# Changing a nanobody against an Acinetobacter phasin domain-containing protein

The target is a phasin domain-containing protein from Acinetobacter.

Target sequence: MSNIKFTQNAIVGLAGFVLNNYGHIKETINEGIELTKKSVSNVRLTTSAIYSLLTATAEAMQSIENEGVLKGLEKKKAVLDYISKEYVETKAEIKAIWSNWLTTVSWFIDQLIAMLNSGRSVLRMYAG

Starting nanobody, numbered sequentially along its chain: EVQLVESGGGLVQAGGSLRLSCVASGITDDLDAMAWYRQPPGNERDWVATIFKDSIYYADSVKGRFTVSRDNAKNTLYLQMNSLEPEDTATYYCWDPYYSIWGQGTLVTVSS

Structure prediction before any mutation:
């Protein structure tokens, strides 16, 4: 029940962030997938599983942002801690690849924080 | 400025042991998450071990031989390497997932 509601809530929680940054987020997720595949020869994940983890990461980032009390690296730590607790420790398929993906997830969170802090840059970057 | 500095590498005979250190400077919080990677000569960087909160993860190739520990009072992560094999020859790096930074590496050479 809570995992299903979390997925829907995360989609809703991403709505404003995604609408303003959709193309960049999609490309960032795709780049993260490709970096993971290139970085670890023994990764055995489908594209769907990779997408779900990065989407869950964006959902967690949005939830932390909505609380409004954390800054910069505090947000990143909170998101990583959440993903570890709720996904890595509870889903065997994610736990098996967590070490392979931690670098990509860490990088992905940096991109999300940059997008949230700028608010303006994604559309200008694609237009220019 | 946050920096990671590895040390403790060197030349060791197969079957021997080394303890690597990764000292984190410029970090004011507990050292909750860090990873060890290694890059064998002429190869890609491979994951070795990760400490993340109370969980420690090891690559299959090092399980039972390598142990990660930390000393938060010294902002230092350790990699105890036992029963070393020539295949463990590599430059070893620590990496911080919160700051997205790497150390400069320390070379470990295991001779037969």

Nothing here is measured: all structures and effects on binding are computed predictions.

## Phe52Lys

The starting nanobody is the first reference. Its Phe52, in CDR2, packs against target Leu80, Ser84 and Leu102. How does a mutant with lysine here bind by comparison?

Prediction: It binds far more weakly, and the reference stays. The mutant cannot be placed reliably on the target, probably because a charged group is a poor substitute for a ring among leucines.

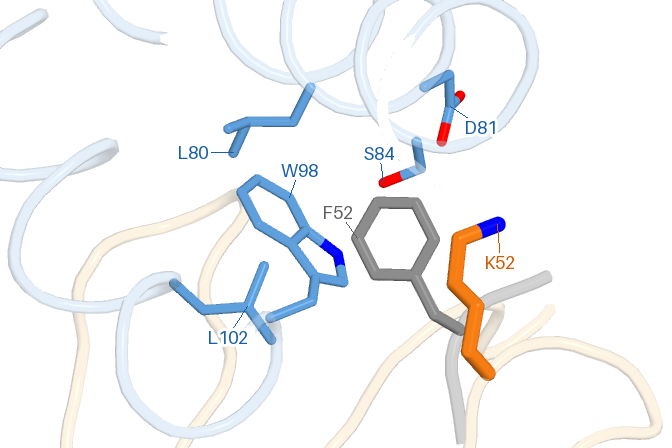
Phe52Lys, with the old side chain in gray, the new one in orange, and target residues including Leu80, Ser84 and Leu102 in blue. Only one of the repeated predictions is pictured each time, with dashes for its possible hydrogen bonds; the text goes by what most predictions agree on, which may be fewer bonds.

## Pro97Arg

Pro97, in CDR3, rests against target Leu102, and its backbone hydrogen-bonds to target Lys76 and Ser106. Claim: arginine here makes a better binder. Agree or disagree?

Prediction: Disagree; it binds far worse, and the change is dropped. No dependable binding mode emerges. Arginine may be too long for this site, and it brings a positive charge near target Lys76.

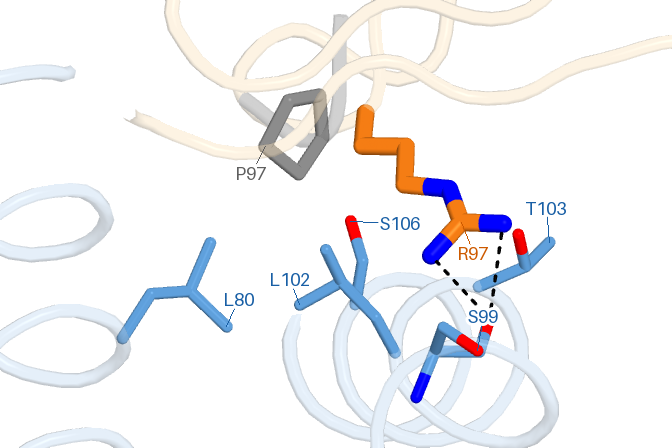
Pro97Arg beside target Leu102, Thr103 and Ser106.

## Tyr98Trp

Tyr98, in CDR3, lies against target Lys77 and Leu80 and hydrogen-bonds to Asp81. In what direction, if any, would tryptophan move binding?

Prediction: Downward, so tyrosine stays. The mutant's position on the target is uncertain, leaving no contacts to interpret, though the larger ring and missing hydroxyl are plausible causes.

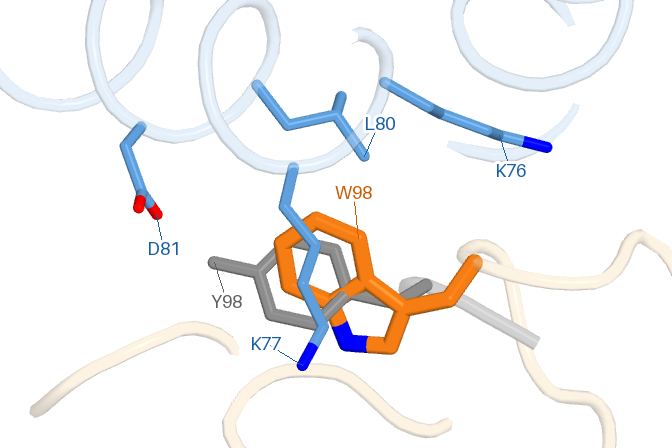
Tyr98Trp with target Lys77, Leu80 and Asp81.

## Pro97Asn

Asparagine replaces the CDR3 proline that touches target Leu102 and bonds through its backbone to Lys76 and Ser106. Does this favor binding or disfavor it?

Prediction: It favors binding, and this mutant becomes the reference. Asn97 keeps those contacts, packs against target Ser106 and adds a hydrogen bond to Thr103. A compact amide seems to suit these small polar residues, even though binder Trp95 loses its packing against target Leu102 and Ser106, and binder Ser100 its bond to Ser106.

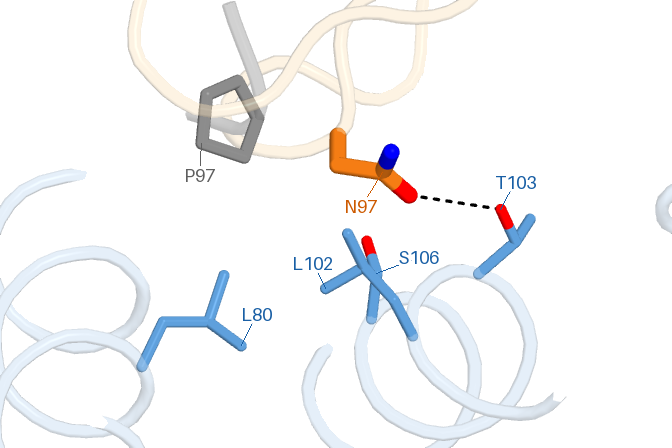
Pro97Asn beside target Leu102, Thr103 and Ser106.

## Tyr57Asn

In the new reference, CDR2's Tyr57 leans on target Trp98 and Ser99. Does binding go down with asparagine in its place?

Prediction: No, it goes up, and the change joins Pro97Asn in the reference. Asn57 touches and hydrogen-bonds to target Ser99. Binder Trp47 gains contact with target Ser39 and Asn100, and binder Thr50 bonds to the backbone of target Ser99, although binder Asn97 loses its bond to target Thr103. Removing the bulky ring may let this face of the nanobody settle closer.

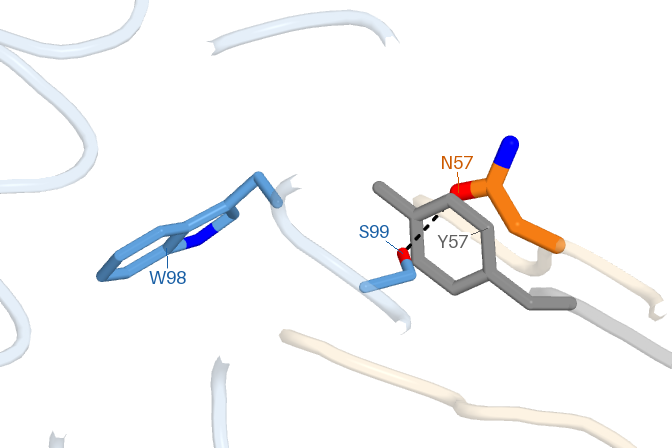
Tyr57Asn with target Trp98 and Ser99.

## Phe52Met

The nanobody's Phe52 now contacts target Ser84 and Leu102. Compared with the reference, does methionine here improve binding?

Prediction: No, binding declines sharply, and phenylalanine stays. No trustworthy complex results. Since methionine is also nonpolar, the site seems to need the ring's flat, rigid shape as well.

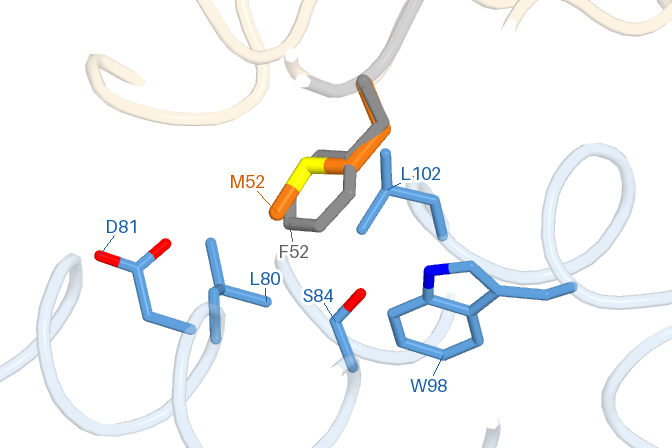
Phe52Met among target Leu80, Ser84 and Leu102.

## Trp95Ser

Trp95, in CDR3, both touches and hydrogen-bonds to target Thr103. How does a mutant with the much smaller serine bind?

Prediction: It binds more tightly and becomes the reference, carrying Pro97Asn and Tyr57Asn too. Ser95 only grazes target Thr103, but binder Tyr37 now packs there, binder Asp60 meets target Val40, and binder Asp29 forms a salt bridge with target Lys77. Binder Lys53 no longer sits near that lysine's like charge, while binder Asn97 loses its backbone bond to target Lys76. The benefit appears indirect, with less bulk allowing a better fit elsewhere.

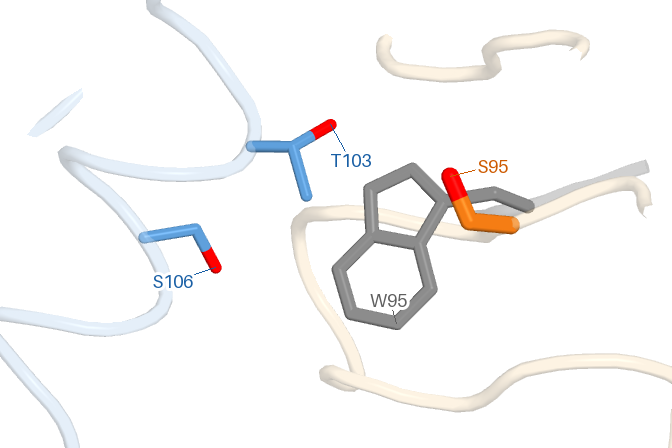
Trp95Ser beside target Thr103 and Ser106.

## Ser100Arg

Ser100, in CDR3, hydrogen-bonds to target Lys76, Ser106 and Asp110. Claim: the arginine mutant is a better binder. Agree or disagree?

Prediction: Disagree; it binds worse, and serine stays. Arg100 lies along target Ser106, Trp107 and Asp110 and forms a salt bridge with the last, but serine's hydrogen bonds are gone. Despite some new contacts elsewhere, binder Tyr37 and Trp102 stop packing against target Thr103. The salt bridge apparently cannot replace a close polar network.

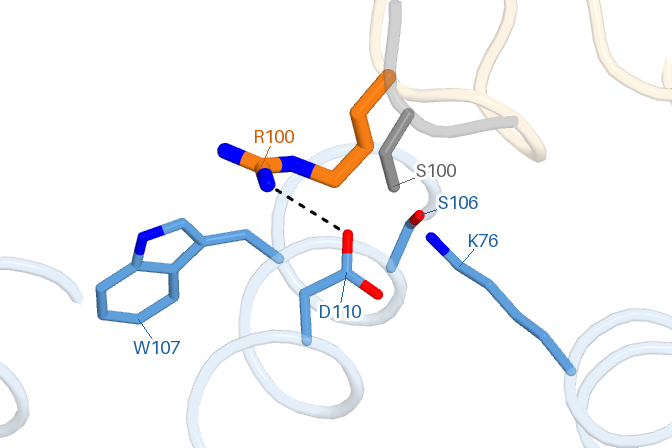
Ser100Arg with target Lys76, Ser106, Trp107 and Asp110.

## Asn57Gly

The nanobody's Asn57 touches and hydrogen-bonds to target Ser99. Which way, if any, does binding move when glycine removes the side chain?

Prediction: It stays about level, and the reference keeps asparagine. Gly57 hardly reaches target Ser99, while binder Trp47 bonds to that residue's backbone and binder Lys53 packs against target Asp81. This suggests that the earlier gain owes more to losing tyrosine than to asparagine's hydrogen bond.

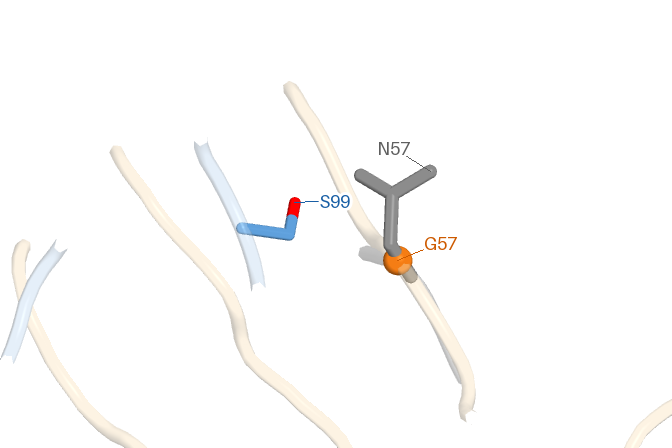
Asn57Gly beside target Ser99.

## Tyr98Met

Methionine replaces the CDR3 tyrosine that covers target Lys77 and Leu80 and bonds to Asp81. Does binding go down?

Prediction: Yes, it goes down, and the change is dropped. Met98 preserves the packing, and both its backbone and that of binder Asn97 gain bonds to target Lys76. The missing hydrogen bond to target Asp81 is a likely cost.

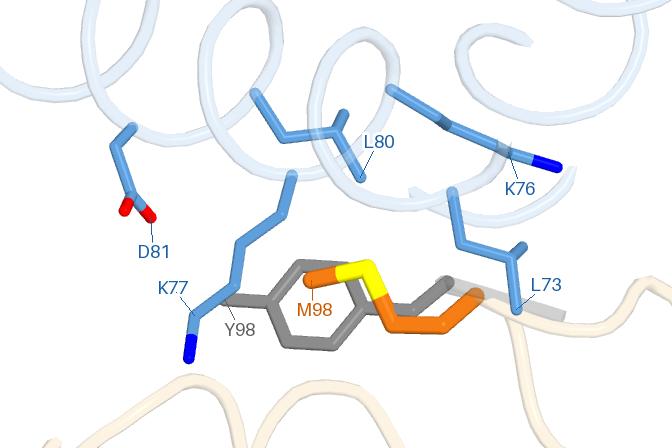
Tyr98Met with target Lys76, Lys77, Leu80 and Asp81.

## Tyr98Asn

The same tyrosine, spanning target Lys77, Leu80 and Asp81, becomes a short, polar asparagine. Does this improve on the reference?

Prediction: No, binding declines greatly, so tyrosine stays. Asn98 reaches only target Lys77, which loses its salt bridge to binder Asp29. Giving up both the leucine contact and the hydrogen bond probably explains why this costs more than methionine.

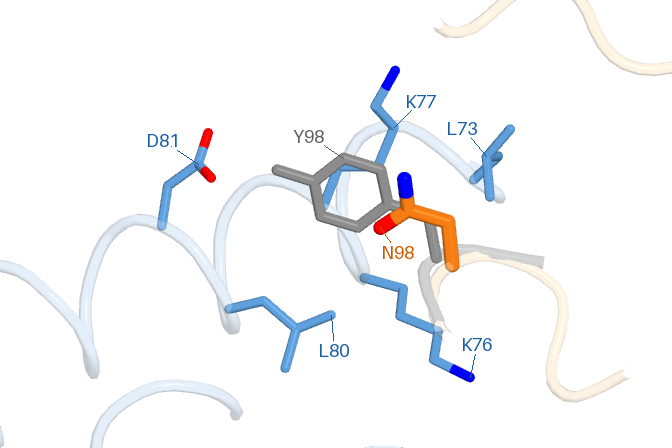
Tyr98Asn with target Lys77, Leu80 and Asp81.

## Tyr99Leu

Tyr99, in CDR3, sits against target Leu73. Does a change to leucine favor binding or disfavor it?

Prediction: Neither, it seems, and the reference keeps tyrosine. Leu99 makes the same contact, though binder Asp29 loses its salt bridge to target Lys77. Nonpolar surface appears sufficient here, with or without a ring.

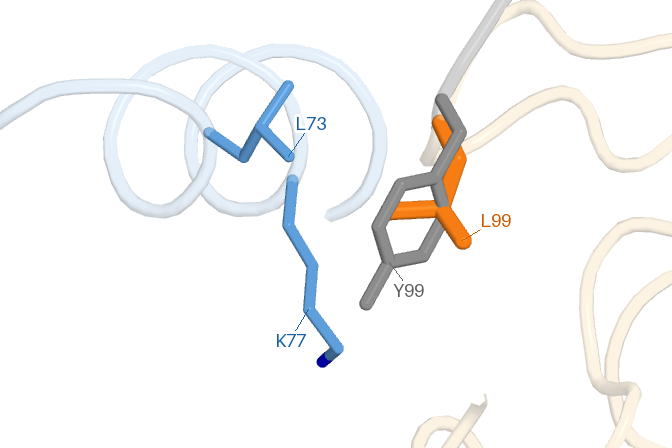
Tyr99Leu beside target Leu73 and Lys77.

## Asn97Thr

In the current reference, Asn97 contacts target Leu102 and Thr103, again hydrogen-bonds to Thr103, and bonds through its backbone to Ser106. How does the threonine mutant compare?

Prediction: It binds more weakly, and asparagine stays. Thr97 holds on to target Leu102 and Ser106 but loses Thr103, perhaps because its shorter, branched side chain cannot reach as far as the amide.

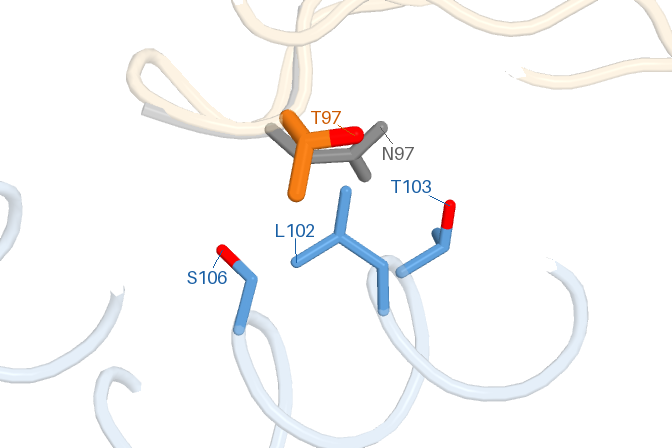
Asn97Thr with target Leu102, Thr103 and Ser106.

## Tyr98Trp in the current reference

Tryptophan is now tried alongside Tyr57Asn, Trp95Ser and Pro97Asn. The tyrosine it replaces still meets target Lys77, Leu80 and Asp81. Claim: this mutant is a better binder. Agree or disagree?

Prediction: Disagree; it binds worse and is set aside. Trp98 packs against target Lys77 and Leu80 without bonding to Asp81, which again points to the value of tyrosine's hydroxyl.

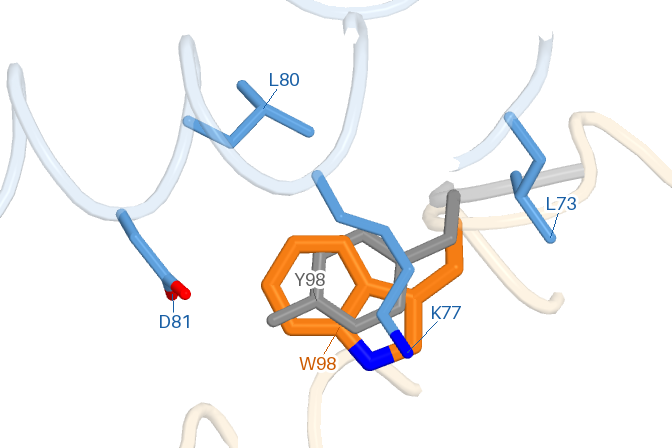
Tyr98Trp with target Leu73, Lys77, Leu80 and Asp81.

## Ser100Pro

Proline replaces the CDR3 serine that bonds to target Lys76, Ser106 and Asp110. In what direction, if any, does binding move?

Prediction: Steeply downward, so serine stays. Pro100 only brushes target Lys76 and Asp110. With neither a hydroxyl nor a backbone NH, it probably cannot sustain the polar network, and it may also distort the loop.

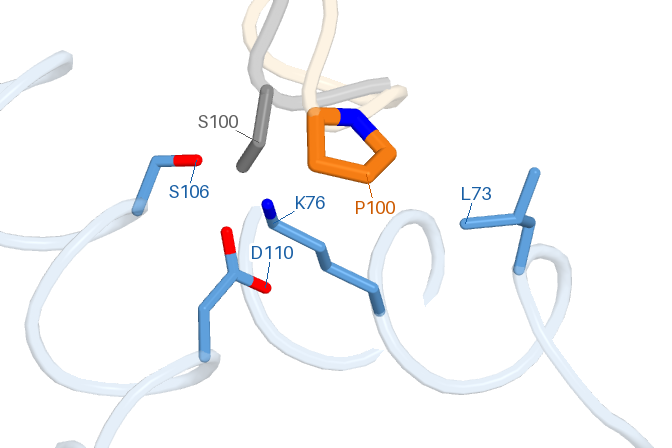
Ser100Pro beside target Lys76, Ser106 and Asp110.

## Tyr99Gln

The nanobody's Tyr99, resting on target Leu73, becomes glutamine. Does binding fall?

Prediction: Yes, by a wide margin, and the change is dropped. The mutant has no well-defined placement. Given that leucine is tolerated, a polar amide is likely a poor partner for this nonpolar spot.

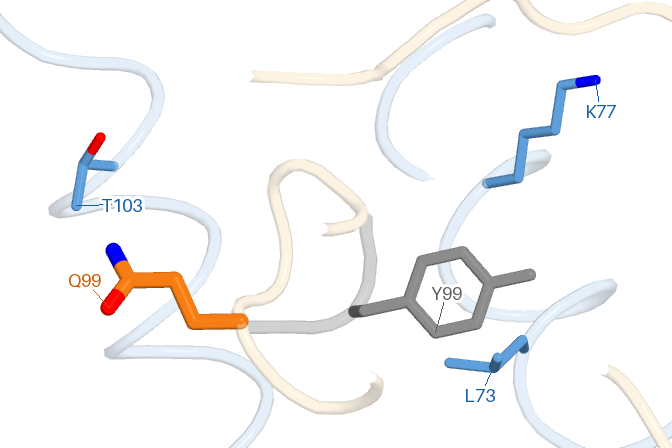
Tyr99Gln with target Leu73, Lys77 and Thr103.

## Ala33Leu

Ala33, in CDR1, makes only glancing contact with target Leu102. Does the larger leucine improve binding?

Prediction: No, binding declines severely, and alanine stays. No reliable complex is available to show why, but there may be too little room for the extra bulk.

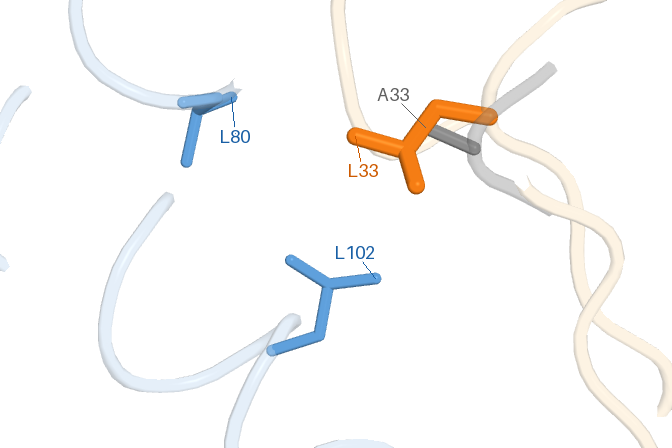
Ala33Leu beside target Leu80 and Leu102.

## Phe52Pro

Proline replaces the CDR2 phenylalanine lying against target Ser84 and Leu102. Does this favor binding or disfavor it?

Prediction: It strongly disfavors binding, and the reference stands. How the mutant would sit is unclear. Losing the ring probably leaves a gap, and proline may strain the backbone.

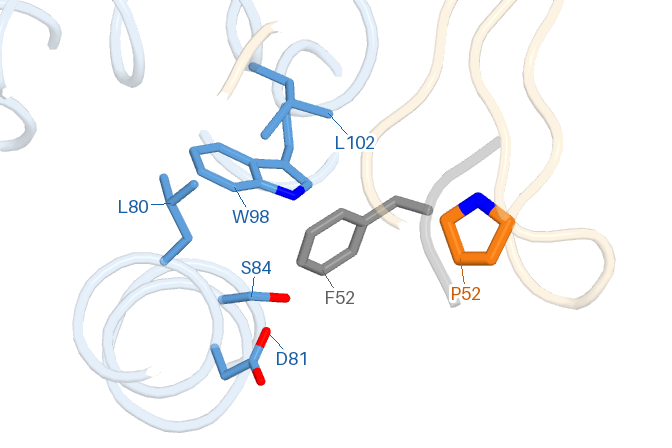
Phe52Pro, laid onto the reference's pose, with target Leu80, Ser84 and Leu102.

## The final design and what the target wants

The best design carries Tyr57Asn, Trp95Ser and Pro97Asn. It is predicted to bind far better than the start, with a confidently modelled interface.

Final sequence: EVQLVESGGGLVQAGGSLRLSCVASGITDDLDAMAWYRQPPGNERDWVATIFKDSINYADSVKGRFTVSRDNAKNTLYLQMNSLEPEDTATYYCSDNYYSIWGQGTLVTVSS

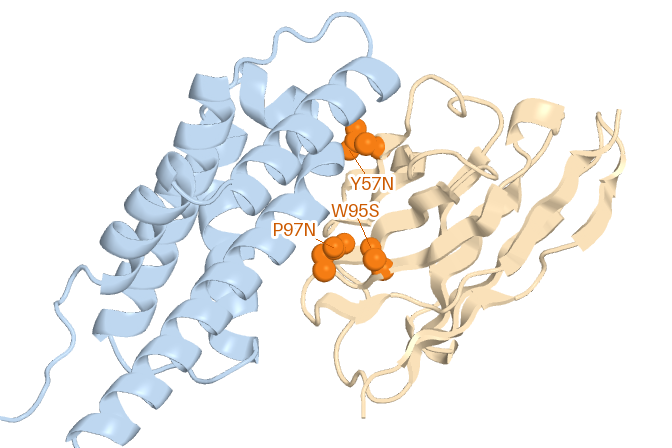
The whole final complex, with the target pale blue, the nanobody pale orange and the side chains that differ from the start as orange spheres.

The predictions favor two aromatic anchors on the target's helices: binder Phe52 against target Ser84 and Leu102, and binder Tyr98 across target Lys77 and Leu80, with a hydrogen bond to Asp81. Binder position 99 needs nonpolar surface for target Leu73, which either tyrosine or leucine supplies.

Facing target Thr103, Ser106 and Asp110, they favor compact hydrogen-bonding residues, namely asparagine at binder position 97 and serine at 100. Small side chains also fare better than the original rings at binder positions 57 and 95, apparently by letting framework residues such as Tyr37 and Trp47 engage.

The predictions argue against replacing the nanobody's Phe52 or Tyr98, and against arginine at 97 or 100, threonine at 97, proline at 100, a polar amide at 99 and added bulk at 33.